A patch of protein surface that mixes acidic side chains with methionines and proline makes conflicting demands on a binder. Nonpolar groups must be covered, yet any charge or backbone group that loses its water needs a new partner. The bacterial PhnB-like domain-containing protein studied here presents such a patch, spread over strands, a short helix and a loop, and the binder facing it is an 86-residue helical miniprotein. Every gain, loss and neutral effect described is a computed estimate, and the structures are likewise models, not measurements.

Target sequence: MTTPYVQPYLFFGGRCEEALEFYRTTLGAQVDMLMRHKESPESPPPGMLAPGFENKIMHASFHIGATTLMASDGCGEDSHFDGFSLSLTVPTEAEADRTFAALAEGGQVRMPLTKTFWSSRFGMLTDRFGISWMITVQE

Starting binder sequence: SDLSDEEVREKMEGLFRKALEIIEEYAEDDEARERQKRIIRRFRRQFRKTDRPKRNFRSYVNFLIFFLARYLGEDAAEELKEFLGQ

Predicted starting complex, target first:
């Protein structure tokens, strides 16, 4: 494979493992590899890793359906998600209803899941980790 | 390639087993040896759970090679590479 590709990389600032478990239960996410800082053969520069982060996630890869994403805790508790959304397309209205409600738990609904001229379900939310989602049904 | 998921799993199990043998051979500090073996075993458990063994195979092989090189030296990593080429 010689074609470039792009994948999201999400920095959770200490909550990566919690987030991956949440996406496992809500979205069927599957962790492909997860590595803690203390397990890594490559160390960050001295002093870069915040106290207590040795057990936090240095790198993880996971997938939702066909899409691979990456995540980590970075080197400290600095986590900020702004200026993007992850758009999840699901096959049925029933799945959209269930998934939207599950992702919204502990978060904030920005646009309720409703019918639009381009999709029988569309909605927007920010989840409990601060990630913006758009949920839609495949047409 | 043309290996089945099950053939990849068997190959990866062999690589984990070999990595543990190499750690036993090269480690001279009991505490480091046991920590390194715990890490390798955790990654083995993680791979066993994957639903995409063929897709994930290279990442885990690369992890093993880099891990052995970092903590046990290039000769240890070369031993695993030679085993992989069999």
């Amino acid at each position: 494979m010689t074609t470039p590709y792009v994948q999201p990389y999400l920095f959770f600032g200490g909550r990566c493992e919690e987030a991956l478990e949440f996406y496992r239960t809500t979205l069927g996410a599957q962790v492909d590899m997860l590595m803690r800082h203390k397990e890594s053969p490559e160390s960050p520069p001295p002093g870069m890793l915040a106290p207590g982060f040795e057990n936090k996630i240095m790198h993880a890869s996971f997938h939702i359906g066909a899409t691979t994403l990456m995540a980590s805790d970075g080197c400290g508790e600095d986590s900020h998600f702004d200026g993007f959304s992850l758009s999840l397309t699901v096959p049925t209205e029933a799945e959209a209803d269930r998934t939207f409600a599950a992702l919204a738990e502990g978060g904030q609904v920005r646009m309720p899941l409703t019918k639009t001229f381009w999709s029988s379900r569309f909605g927007m939310l920010t989840d409990r980790f601060g990630i913006s989602w758009m949920i839609t049904v495949q047409e | 390639s043309d290996l089945s998921d099950e053939e990849v799993r068997e190959k990866m199990e062999g690589l984990f087993r070999k990595a543990l043998e190499i750690i036993e051979e090269y480690a001279e500090d009991d505490e480091a040896r046991e920590r390194q073996k715990r890490i390798i075993r955790r990654f083995r458990r993680q791979f066993r759970k994957t639903d995409r063994p063929k897709r994930n195979f290279r990442s885990y092989v690369n992890f093993l090679i880099f891990f052995l090189a970092r903590y046990l030296g290039e000769d240890a990593a070369e031993e695993l590479k030679e085993f992989l080429g069999q």

Each round makes replacements in the incumbent, the best binder so far, and is judged against it. Replaced residues always belong to the binder.

## Round 1: F43N and R70V

Phe43 lies against the target's Met33, Met35 and Glu39, while Arg70 touches target Pro41 and hydrogen-bonds to its backbone. With F43N and R70V together, predicted binding is far weaker. No reliable binding geometry emerges. Losing either the aromatic cover for the methionines or arginine's reach could be responsible.

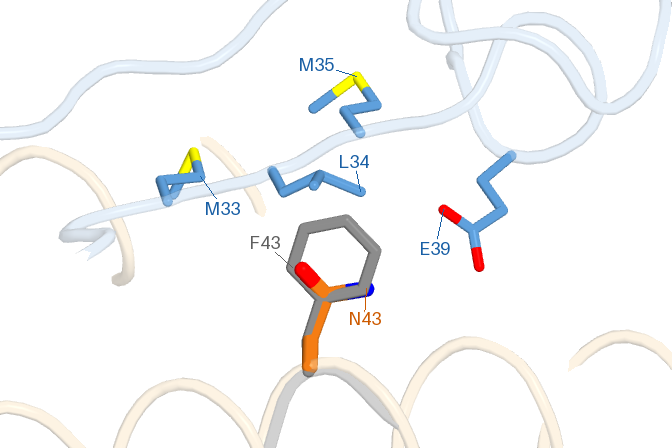
F43N overlaid on the incumbent's pose near target Met33, Met35 and Glu39, with the old side chain gray, the new one orange and target residues blue. The close-ups each come from a single predicted structure, whose polar contacts are dashed; the discussion ignores those that don't recur across predictions.

## Round 2: I39K

I39K replaces an isoleucine in the second helix that rests against target Glu39. The calculation strongly disfavors it. Although lysine beside glutamate suggests a salt bridge, the complex cannot be modelled with confidence. The position probably needs nonpolar bulk more than another charge.

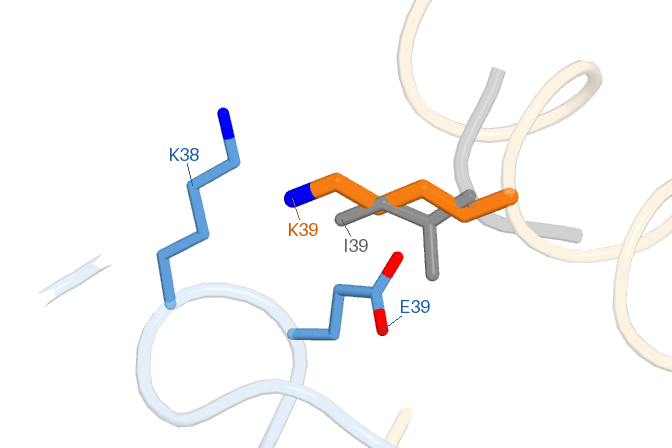
I39K beside target Lys38 and Glu39.

## Round 3: N56Q and R70I

N56Q lengthens an amide that hydrogen-bonds to target Asp32, and R70I removes the arginine at target Pro41. The variant is a much poorer predicted binder, with no dependable placement. As in round 1, a branched nonpolar residue displaces Arg70, which casts suspicion on that change without isolating it.

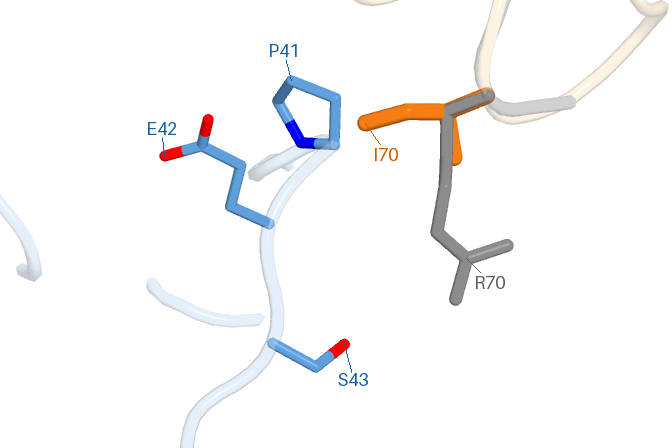
R70I overlaid on the incumbent's pose near target Pro41, Glu42 and Ser43.

## Round 4: R52F

Arg52, in a binder loop, forms a salt bridge with target Asp32 and both touches and hydrogen-bonds to target His63. R52F is inferior by the score. The ring still meets His63, but the polar bonds disappear, as does the one from binder Asn56 to Asp32. A new hydrogen bond from binder Thr50 to Asp32 apparently cannot make up for the lost charge pairing.

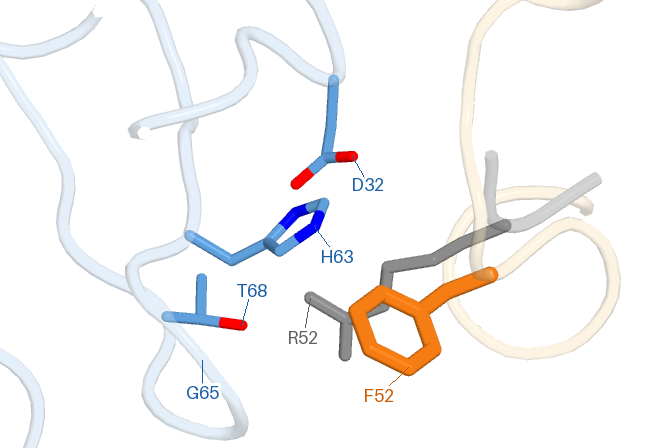
R52F among target Asp32, His63 and Thr68.

## Round 5: R52K and Y60Q

R52K keeps the positive charge facing target Asp32, while Y60Q replaces a tyrosine that covers target Met33 and hydrogen-bonds to the Asp32 backbone. Predicted binding is much weaker, and the binder's position becomes uncertain. Lysine lacks arginine's flat array of donors and glutamine lacks the ring, so either may be at fault.

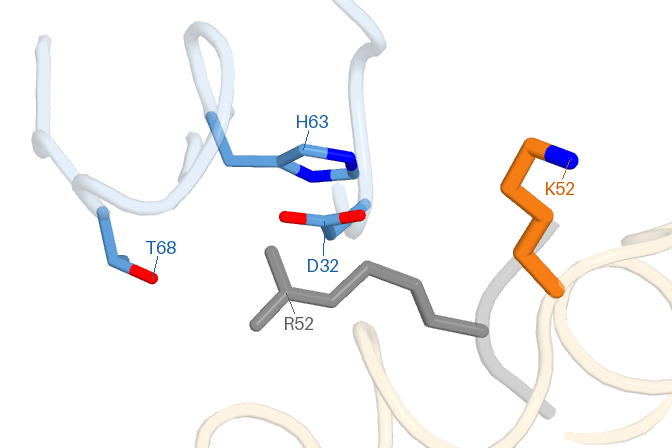
R52K near target Asp32, His63 and Thr68.

## Round 6: R42H

Binder Arg42 lies along target Glu39, forms a salt bridge with it and hydrogen-bonds to the backbone of target Leu34. R42H is heavily disfavored by the calculation, which finds no trustworthy complex. Histidine, shorter and mostly uncharged, presumably cannot serve both partners.

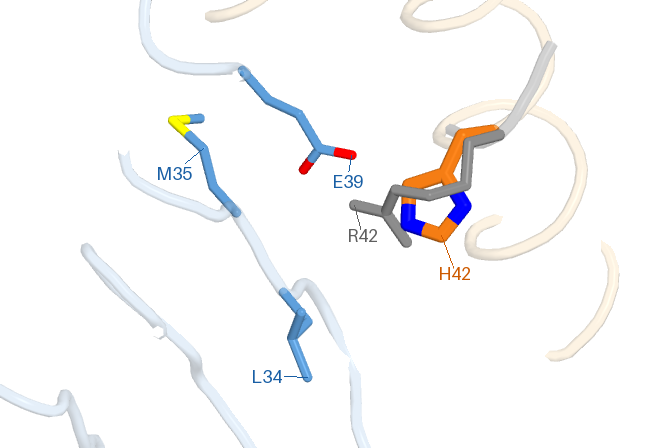
R42H near target Leu34, Met35 and Glu39.

## Round 7: Y60L

Y60L changes only the tyrosine that contacts target Met33 and the Asp32 backbone. The result is far inferior by the score and has no well-defined binding mode. Nonpolar character alone seems insufficient, since leucine offers neither the ring nor the hydroxyl.

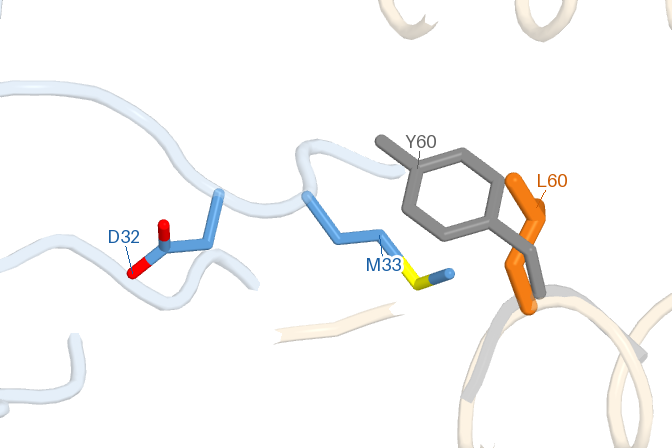
Y60L overlaid on the incumbent's pose beside target Asp32 and Met33.

## Round 8: D51T

Loop residue Asp51 hydrogen-bonds to target His63 but sits close to the like charge of target Asp32. With D51T, predicted binding is essentially unchanged, and the incumbent stays. Threonine touches and hydrogen-bonds to target Gln30, and binder Ser59 now reaches Met33. These gains and the relief of repulsion may be offset by the lost His63 bond.

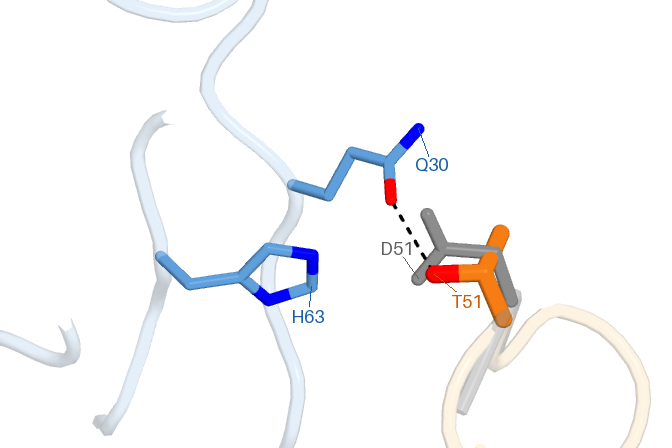
D51T near target Gln30 and His63.

## Round 9: Y71R

Tyr71, in the third helix, leans on target Pro41 and hydrogen-bonds to the backbone of target Ser40. Y71R gives a better predicted binder and becomes the incumbent. Arginine bonds to the backbones of both Lys38 and Ser40, probably because its donors suit the carbonyls exposed where the target helix ends. Binder Phe67 now meets Pro41, and Arg70 trades its Pro41 backbone bond for a salt bridge with target Glu42, so the benefit may be shared.

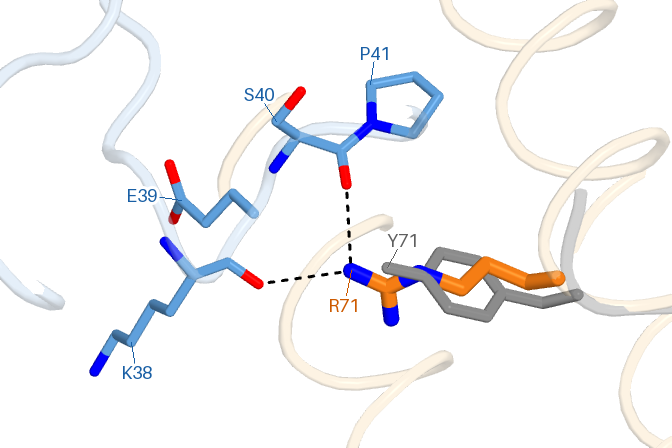
Y71R beside target Lys38, Glu39, Ser40 and Pro41.

## Round 10: T50V

T50V swaps a hydroxyl for a methyl group on a loop residue that only grazes target Asp32. The calculation favors the replacement, and it is carried forward. Valine sits more fully against Asp32, which suggests that close fit counts for more here than a potential hydrogen bond.

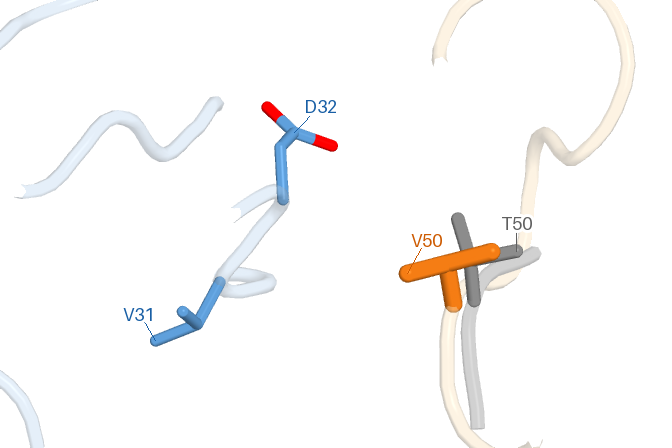
T50V next to target Val31 and Asp32.

## Round 11: Y60K

Y60K puts a flexible cation in place of the tyrosine spanning target Met33 and the Asp32 backbone. Predicted binding is far weaker, and no convincing complex forms. Glutamine, leucine and lysine all lack the rigid ring with a donor at its tip, which may be what this position requires.

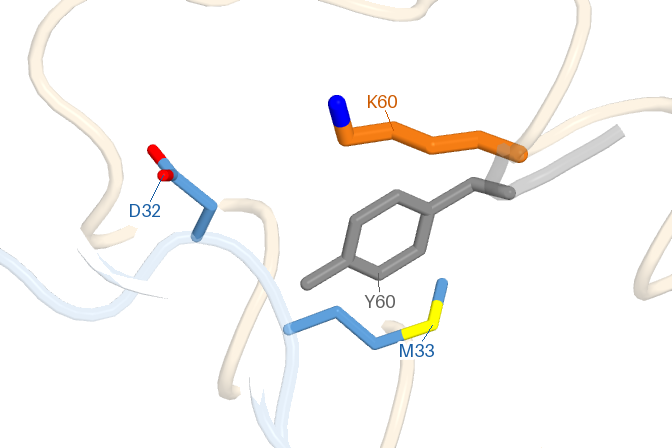
Y60K overlaid on the incumbent's pose beside target Asp32 and Met33.

## Round 12: D51S and F66K

D51S replaces the aspartate that now touches target Gln30 while still bonding to His63 near Asp32. F66K replaces a ring lying against target Pro41. The pair is superior by the score, and both enter the incumbent. Serine removes the like charge and hydrogen-bonds to Gln30 and, unlike threonine, to His63. Lysine keeps the Pro41 contact and extends to acidic Glu42. Either could explain the gain.

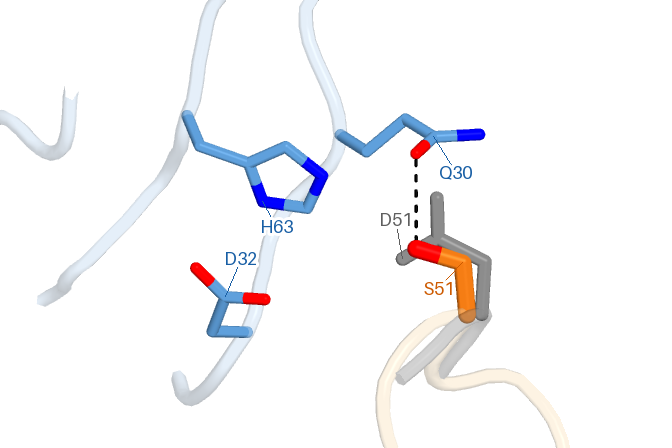
D51S among target Gln30, Asp32 and His63.

## Round 13: E25K

E25K reverses a charge in the first helix, at a position with no persistent target contact. The calculation is indifferent, so the incumbent stands. Lysine makes no lasting contact either, consistent with a position outside the interface.

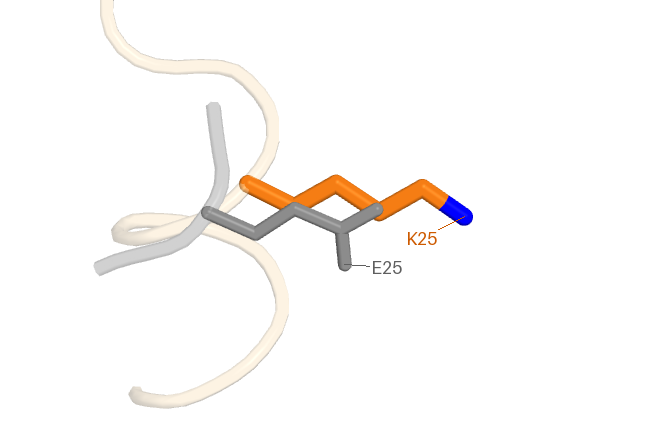
E25K, with no target residue close enough to be drawn.

## Round 14: S51R and F67M

Ser51 links target Gln30 and His63, and Phe67 rests on target Pro41. Combining S51R and F67M yields a far poorer predicted binder whose placement is unresolved. Arginine may crowd a spot that suits small residues, or methionine may support the proline less well than a ring.

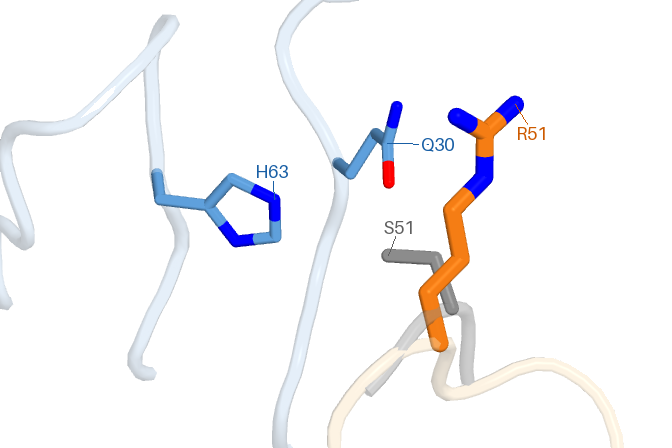
S51R near target Gln30 and His63.

## Round 15: R55Q and N56M

R55Q alters a residue without a regular target partner, and N56M removes the amide bonded to target Asp32. The variant is level with the incumbent by the score and is not adopted. Gln55 stays unengaged, while methionine touches Asp32 without the hydrogen bond, which therefore looks dispensable.

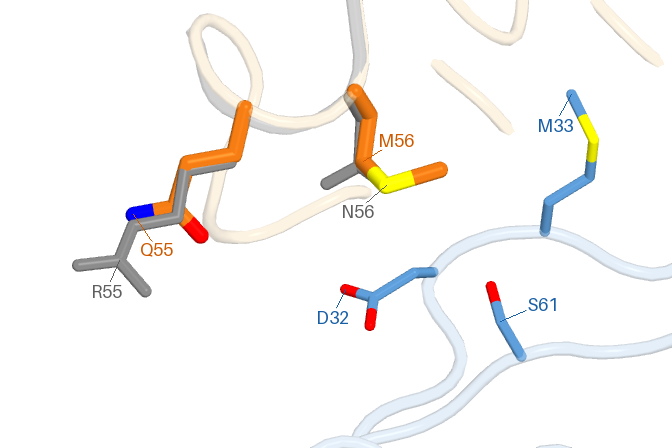
N56M and R55Q near target Asp32, Met33 and Ser61.

## Round 16: R70H and R71M

Arg70 contacts target Pro41 and pairs with Glu42, while Arg71 bonds to the target backbone at Lys38 and Ser40. R70H with R71M is disfavored by the calculation. Histidine touches Pro41 and bonds to its backbone, but the salt bridge is gone, and methionine merely brushes Ser40 and Pro41. Binder Phe63 and Lys66 also lose Pro41, suggesting that one or both arginines help hold this loop against the binder.

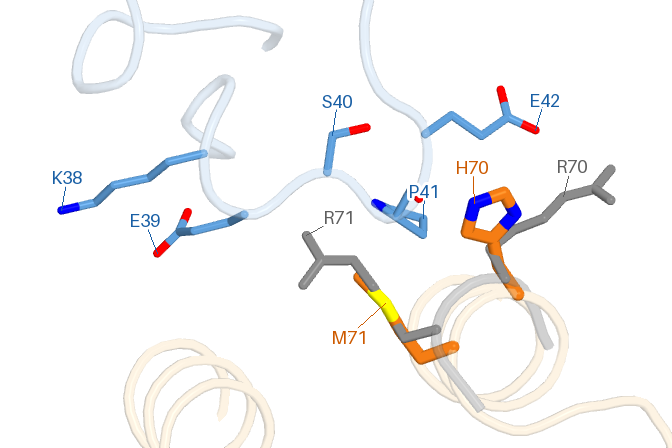
R70H and R71M along target Lys38 to Glu42.

## Round 17: F63I

Binder Phe63 bridges target Met35 and Pro41. F63I makes a poorer predicted binder. Isoleucine contacts Met33 and Met35 but misses Pro41, and binder Phe43 loses Met33. The shorter, branched side chain seems unable to span strand and loop.

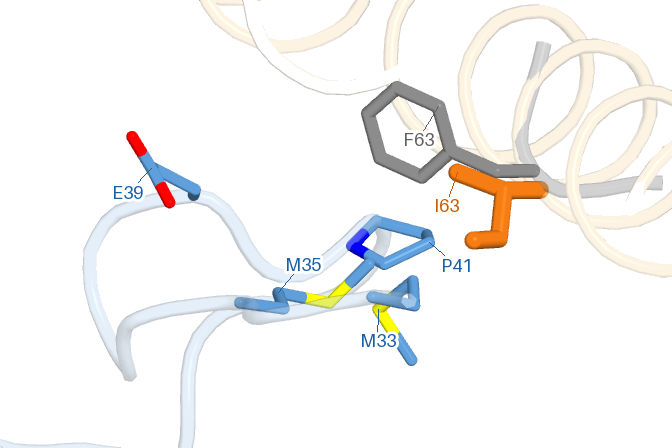
F63I among target Met33, Met35, Glu39 and Pro41.

## Round 18: D5A

D5A removes a first-helix charge that has no lasting contact with the target. Predicted binding is about the same, and the incumbent is kept. Alanine is equally uninvolved.

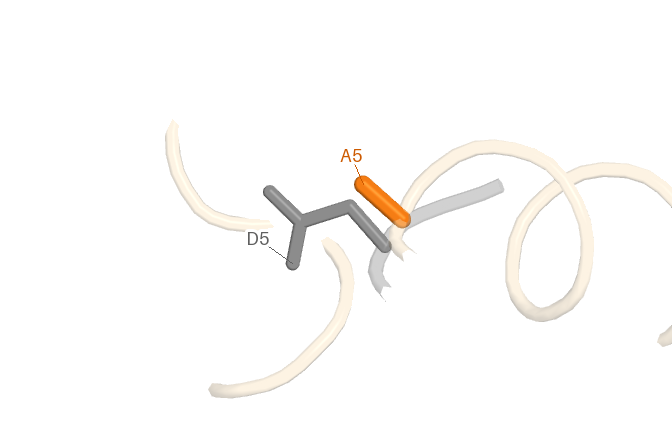
D5A, with no target residue near enough to be shown.

## Round 19: N56M and L84K

N56M again replaces the amide bonded to target Asp32, now with L84K at a fourth-helix position that does not engage the target. The calculation rates the pair as roughly neutral, and neither is retained. Methionine again touches Asp32, while Lys84 finds no steady partner. This tolerance of methionine hints that round 3 owed more to R70I, although glutamine at 56 is never tested alone.

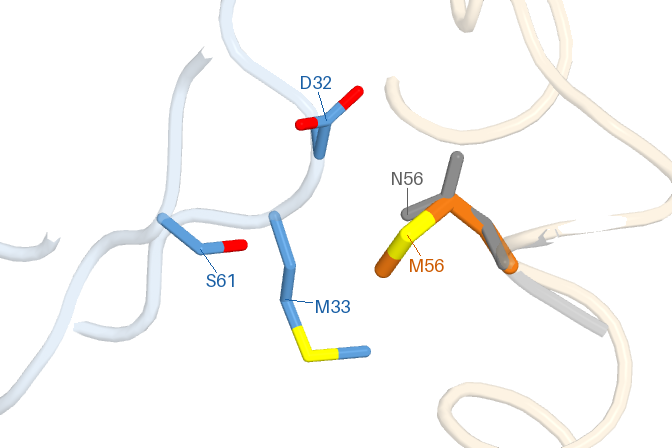
N56M near target Asp32, Met33 and Ser61.

## What the target asks of a binder

The best design overall is the incumbent from round 12, carrying T50V, D51S, F66K and Y71R. It is a far better predicted binder than the starting design, and its interface is modelled with confidence.

Final binder sequence: SDLSDEEVREKMEGLFRKALEIIEEYAEDDEARERQKRIIRRFRRQFRKVSRPKRNFRSYVNFLIKFLARRLGEDAAEELKEFLGQ

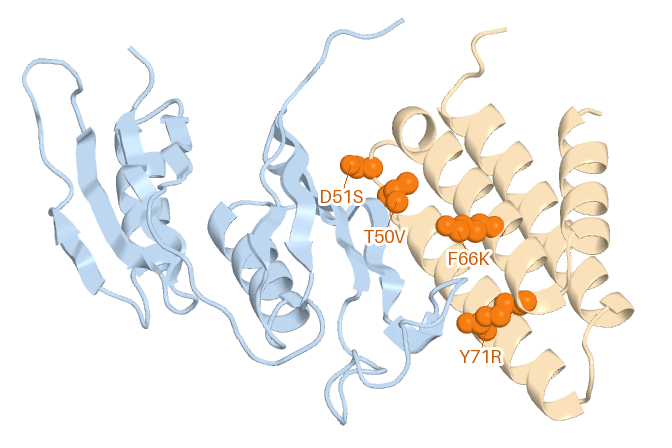
The final complex, with the target pale blue, the binder pale orange and side chains that differ from the start as orange spheres.

The predictions favor aromatic cover for target Met33, Met35 and Pro41, supplied by binder Phe43, Tyr60, Phe63 and Phe67. The evidence is direct for Tyr60 and Phe63, whereas the other two are changed only in pairs. Binder Ile39 adds nonpolar contact with Glu39, and Gln46 touches Met33 and bonds to the Leu34 backbone, though it is never varied.

Around this core, the calculation favors arginines that meet acids or exposed backbone: binder Arg42 at Glu39 and Leu34, Arg52 at Asp32, Arg71 at Lys38 and Ser40, and probably Arg70 at Glu42. In the binder loop it prefers valine at 50 and, jointly with lysine at 66, a small neutral hydrogen-bonding residue at 51. Position 56 accepts asparagine or methionine, and the replacements tried at 5, 25, 55 and 84 appear to matter little.

The predictions argue against shrinking the central rings, trading the interface arginines for shorter or nonpolar residues, and introducing lysine at 39 or 60 simply because an acid lies nearby.